User: Which surface of the target, a UspA domain protein, does this nanobody cover?

Target: MGRIVVGVDGSDQSIKALRWAVRQAELTGDTVEAVNSWEYPATSWASMMPGLPEDFDPQAVATVALNEALEEALGAEGAARVEKVVVIGNAALTLVERSKGAELLVVGARGYSGFKATLLGSVSLHVTQHATCPVTVVHE

Starting binder: QLQLVESGGGLVQAGGSLRLSCTASGSRLTMGWFRQGPGKEREFVAVISGKAGFTYYVDSVKGRFTISRDNAKNTLYLQMNSLKSEDTAVYYCAAFRVGYSFSAYWGKGTRVTVSS

Predicted starting complex, target first:
Amino acid sequence: MGRIVVGVDGSDQSIKALRWAVRQAELTGDTVEAVNSWEYPATSWASMMPGLPEDFDPQAVATVALNEALEEALGAEGAARVEKVVVIGNAALTLVERSKGAELLVVGARGYSGFKATLLGSVSLHVTQHATCPVTVVHE
Amino acid sequence: QLQLVESGGGLVQAGGSLRLSCTASGSRLTMGWFRQGPGKEREFVAVISGKAGFTYYVDSVKGRFTISRDNAKNTLYLQMNSLKSEDTAVYYCAAFRVGYSFSAYWGKGTRVTVSS
């Protein structure tokens, strides 16, 4: 029926967000789309990974990482029922774009940058300001 | 601190087999193998997820190479069978963190030479 989008970066908070999103979808009859959007670090990744071939595809690495997060959150059967999306791009912008036409966007409050003094990470802050559907922020 | 140490390289005749190992202190990250042949750029070989064992291989090694891990020993393996001269390369162990930023950690490499 409707579509729930959940941002997944593999952090503990994104695992909790994923579980929450699936529980919500079960109650509403909606589908779940798990999205990992990643980009190369701000510094040149070639200097951090010297000699990498032009045809290296980090998509494969990101795909196995997303499958790992889904299985950890939901088990094998639960993970198989979730649509998986791995894209190259800024995570905040990608999630806002994918929220168009969605019933709900779900994100963890923080990601891997995990300093407890920070209430919201940059992705969750941006999507709550700009998403075109309701946003749920899942805290610890 | 994450440290990656490869071993198991050596000289082997075409058609033979080798098993590479990589010890990774305290890592549950997605890990993989890359290689760099003489005069060539480093290329992707295989990757395995941290816990569930999801794998992906470059087409040129499918059916011949098997990636695996033993999380109890913090060890990544690459079983290489039916070796060909074009498999001659320095093989690198890698670990990846794929959040919203992509990060990679590399070992120093182990040399594999396949003689015809």

Model: It covers a helix face, a neighbouring strand and the surrounding loops. Structures and effects on binding alike are computed here, not measured. Numbering runs sequentially along each chain, and mutations are always in the binder.

User: Does the T30I mutant enhance binding to the target?

Model: No, predicted binding is unaltered. Binder Thr30 only grazes the target helix. Isoleucine rests against target Val61 and Ala65, but a contact elsewhere with target Val64 disappears. The starting design remains the incumbent, the best so far.

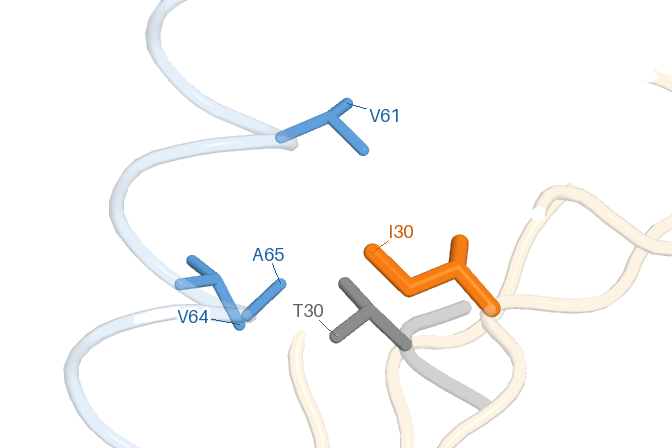
T30I beside target Val61, Val64 and Ala65, with the old side chain gray, the new one orange and target residues blue. In every panel, a dashed line is a polar contact in that particular model; some don't hold up in repeat predictions, and the text doesn't count them.

User: Does Y100W reduce binding?

Model: No, binding is expected to hold, and the incumbent stays. Binder Tyr100 sits among target Val8, Asp9, Ala91 and Val123, its backbone hydrogen-bonded to that of target Glu39. The larger tryptophan keeps all this and reaches target Gly7 and Leu95, while binder Arg28 gains salt bridges. Lost contacts with target Leu52, Ala60 and Val64 may offset those gains.

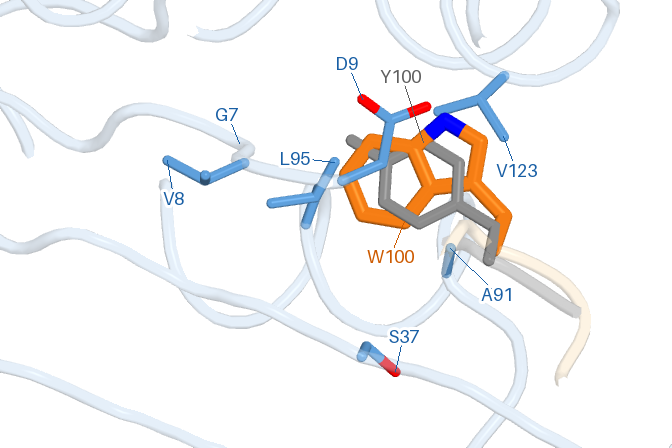
Y100W among target Gly7, Val8, Asp9, Ala91, Leu95 and Val123.

User: What's the verdict on F96N?

Model: Unfavourable, with weaker predicted binding, so it is dropped. Binder Phe96 lies against target Val61. A polar amide may suit that greasy surface poorly, but the mutant cannot be placed reliably, so its contacts are unknown.

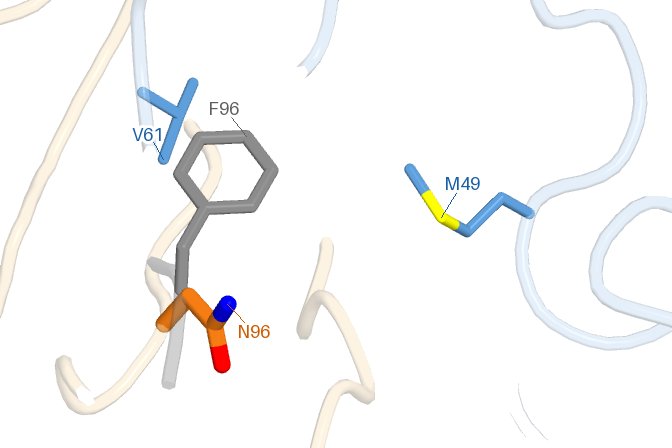
F96N overlaid on the incumbent's pose, near target Met49 and Val61.

User: Would R97F disrupt binding?

Model: No, modelled binding looks undisturbed. Binder Arg97 only brushes target Tyr112, and phenylalanine finds no lasting partner, so little seems at stake. Arginine stays.

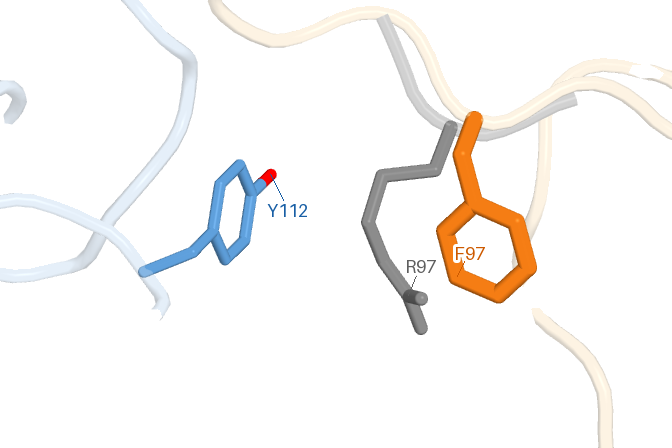
R97F near target Tyr112.

User: Which better describes A52L+F96L: a stronger binder than the incumbent, or a weaker one?

Model: Neither; it is predicted to bind equivalently, and is set aside. Binder Leu52 retains alanine's backbone hydrogen bond to target Glu68 and contact with Glu71, adding packing against Glu68. Binder Leu96 still meets target Val61. Taken with the asparagine result, this suggests that position 96 needs hydrophobicity more than a ring.

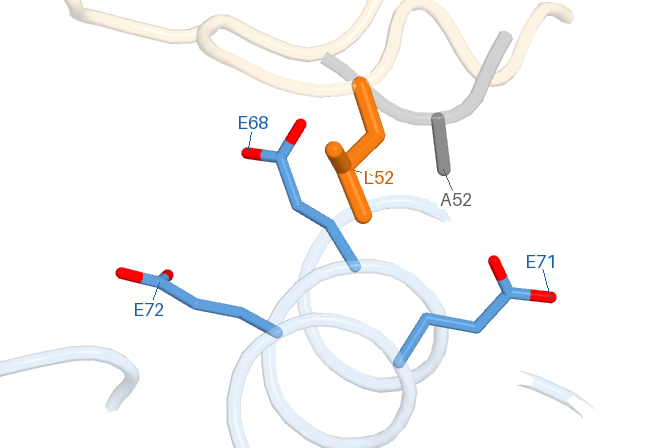
A52L beside target Glu68, Glu71 and Glu72.

User: How's binding affected by S101F?

Model: Positively, in the prediction, making this the new incumbent. Binder Ser101 hardly reaches target Glu39, whereas phenylalanine lies against both Glu39 and Pro41. An aromatic face pairs well with a proline ring, which may explain the gain. Nearby, the backbone of binder Gly99 gains a hydrogen bond to target Asn36.

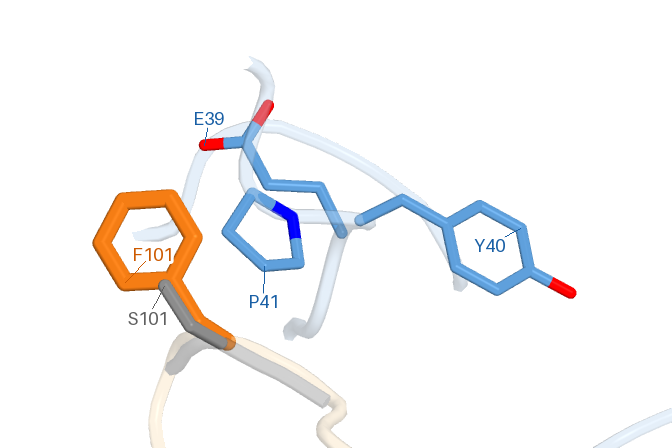
S101F beside target Glu39, Tyr40 and Pro41.

User: Does G50H+Y100W enhance binding?

Model: Yes, it enhances predicted binding, and both mutations join S101F in the incumbent. Binder His50 keeps glycine's backbone hydrogen bond to target Glu68. Binder Trp100 adds target Gly7, Val8 and Leu95 to the tyrosine's contacts, and binder Arg28 forms salt bridges with target Asp12 and Glu72. Fuller packing is a plausible cause, but Y100W alone is neutral in the starting design, so neither mutation can take sole credit.

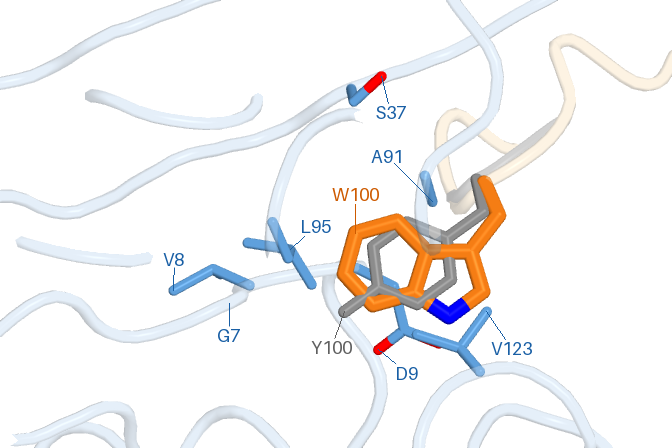
Y100W among target Gly7, Val8, Asp9, Ala91, Leu95 and Val123.

User: Does W100F reduce binding?

Model: Yes, computed binding falls, so tryptophan stays. Phenylalanine preserves the backbone bond to target Glu39 and still touches Ala91 and Val123, but loses Gly7, Val8, Asp9 and Leu95. A single ring probably fills too little of this target pocket.

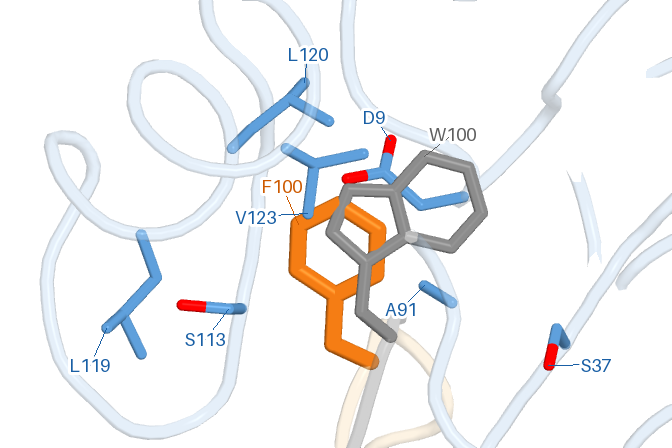
W100F near target Asp9, Ser37, Ala91 and Val123.

User: What's the verdict on S103R?

Model: Neutral. Predicted binding is unchanged, as is the incumbent. Binder Ser103 skims target Met48. The longer arginine reaches target Pro41, but binder Ala104 loses its contact with Met48, perhaps an even trade.

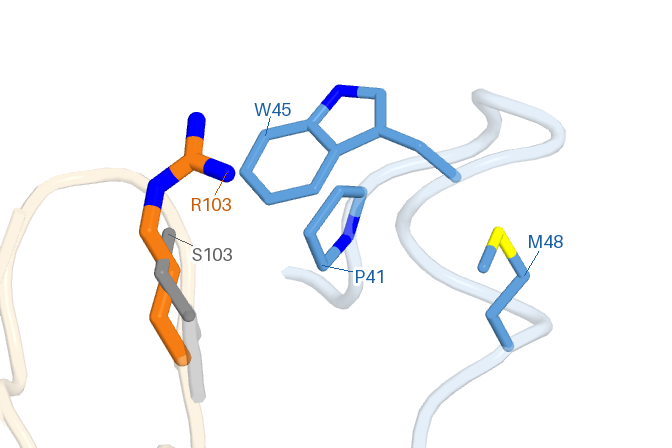
S103R near target Pro41, Trp45 and Met48.

User: Would F54M+W100L disrupt binding?

Model: Yes, modelled binding is severely disrupted, and both mutations are dropped. Binder Met54 touches target Val64 just as phenylalanine does. Binder Leu100 keeps the backbone bond to target Glu39 but none of tryptophan's packing, and the hydrogen bond from binder Gly99 to target Asn36 goes too. The vacated pocket is the likelier cause, though this pair doesn't isolate it.

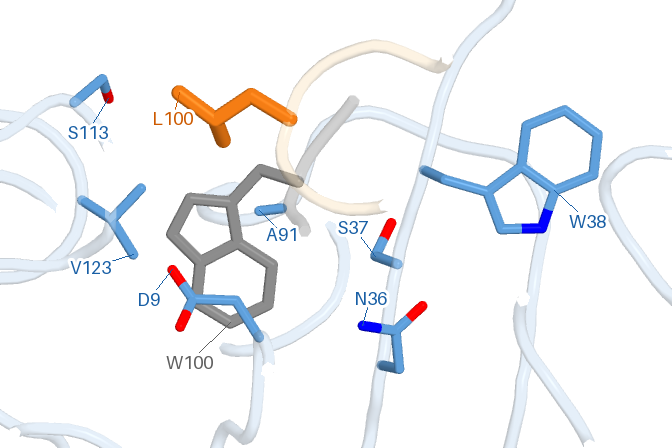
W100L near target Asp9, Asn36, Ala91 and Val123.

User: Is the R28N mutant a stronger binder than the incumbent, or a weaker one?

Model: Neither; it is expected to bind equivalently, so arginine remains. Binder Arg28 pairs with target Asp12 and Glu72 and hydrogen-bonds to the backbone of target Gly10. Asparagine makes no persistent contact. Those salt bridges apparently add little, perhaps because charged groups must shed water to form them.

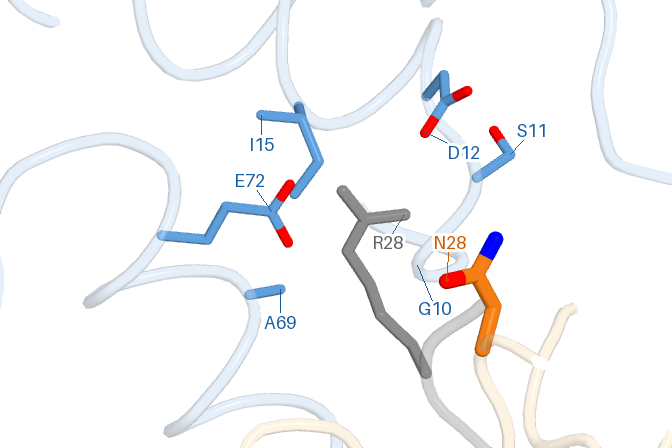
R28N near target Gly10, Asp12 and Glu72.

User: How's binding affected by S103Y?

Model: Positively: predicted binding improves, and the incumbent takes on this mutation. Where serine grazes target Met48, binder Tyr103 settles against target Pro41, which binder Phe101 also touches. Arginine reaches that proline too without benefit, so the flat aromatic ring may be what matters.

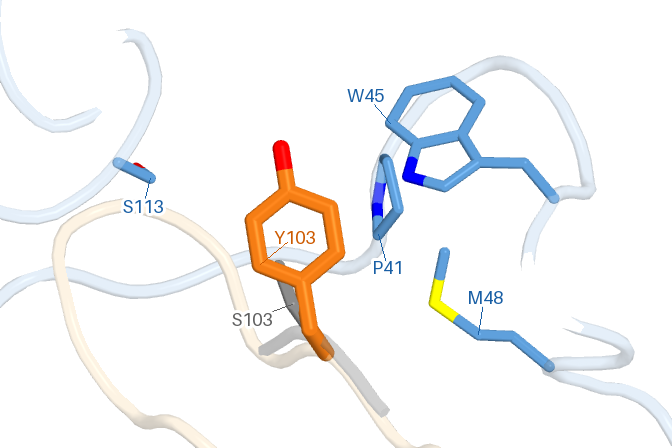
S103Y near target Pro41, Trp45 and Met48.

User: Does S27A+Y103G enhance binding?

Model: No, it reduces computed binding and is discarded. Binder Ala27 gives up serine's faint contact with target Tyr112. Binder Gly103 has no side chain to lay against target Pro41, and binder Trp100 loses touch with target Leu95. Removing the tyrosine ring probably costs more, though the two mutations aren't separated.

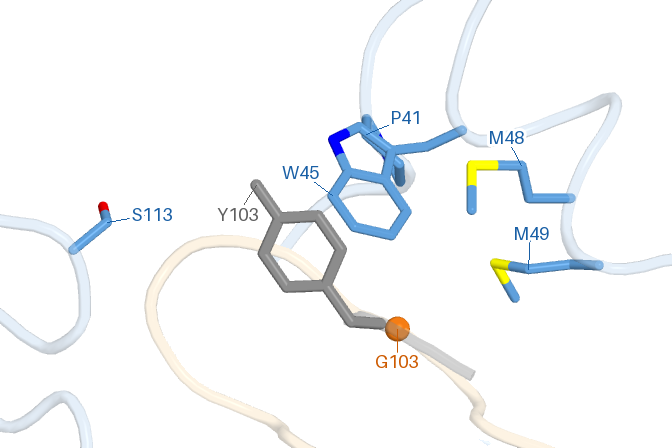
Y103G near target Pro41, Trp45, Met48 and Met49.

User: Does Y105V reduce binding?

Model: Yes, it is predicted to, so binder Tyr105 stays. Neither side chain holds a consistent contact with the target, so the contacts don't explain this result.

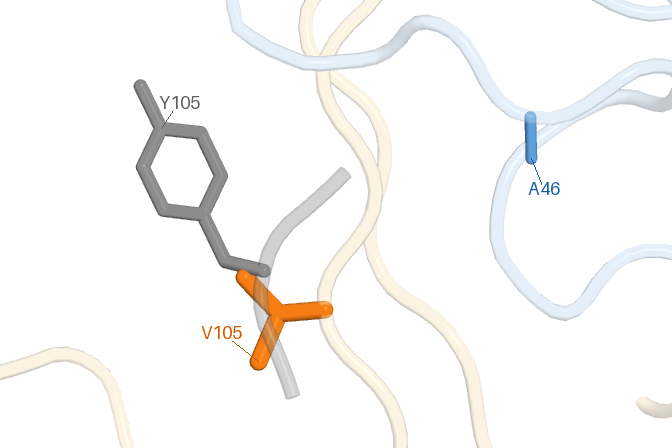
Y105V near target Ala46.

User: What's the verdict on F101L+F102V?

Model: Unfavourable, with far weaker predicted binding, so the incumbent stands. Binder Leu101 still touches target Glu39 and Pro41. Binder Val102 keeps the backbone bond to target Glu39 and contacts with Trp38 and Tyr40, but falls short of Pro58 and Val61, which phenylalanine reaches. The hydrogen bond to target Asn36 also disappears. Losing the ring that spans strand and helix may be the main cost, but either mutation could contribute.

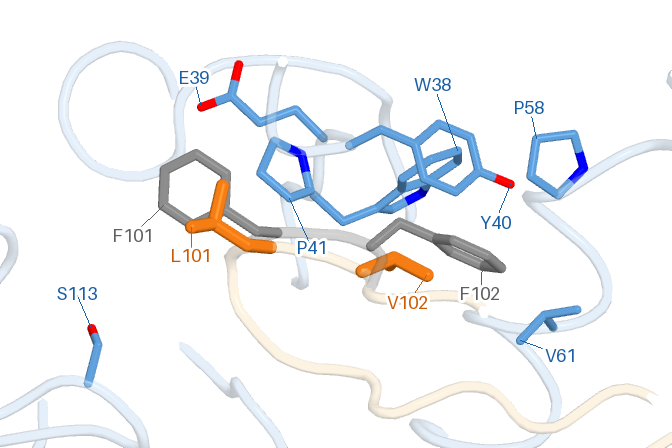
F101L+F102V beside target Trp38, Glu39, Tyr40, Pro41, Pro58 and Val61.

User: Which design comes out best overall?

Model: The one carrying G50H+Y100W+S101F+S103Y. It is predicted to bind far better than the starting design, with moderate confidence in the modelled interface.

Final binder: QLQLVESGGGLVQAGGSLRLSCTASGSRLTMGWFRQGPGKEREFVAVISHKAGFTYYVDSVKGRFTISRDNAKNTLYLQMNSLKSEDTAVYYCAAFRVGWFFYAYWGKGTRVTVSS

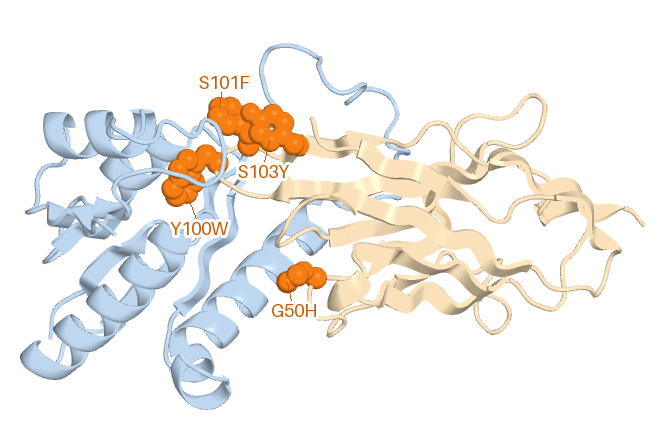
The whole final complex, with the target pale blue, the binder pale orange and side chains that differ from the start as orange spheres.

User: What does this target want from a binder?

Model: The predictions favour an aromatic run at binder positions 100 to 103, anchored by backbone hydrogen bonds from positions 100 and 102 to target Glu39. Tryptophan at 100 best fills the pocket around target Val8, Ala91, Leu95 and Val123. Binder Phe101 and Tyr103 cover target Pro41, while binder Phe102 stretches from target Trp38 to Val61. Around this core, they favour a hydrophobic side chain at binder position 96 and keeping tyrosine at 105, whereas the salt bridges of binder Arg28 look dispensable. They argue against shrinking the side chains of the aromatic run or making position 96 polar.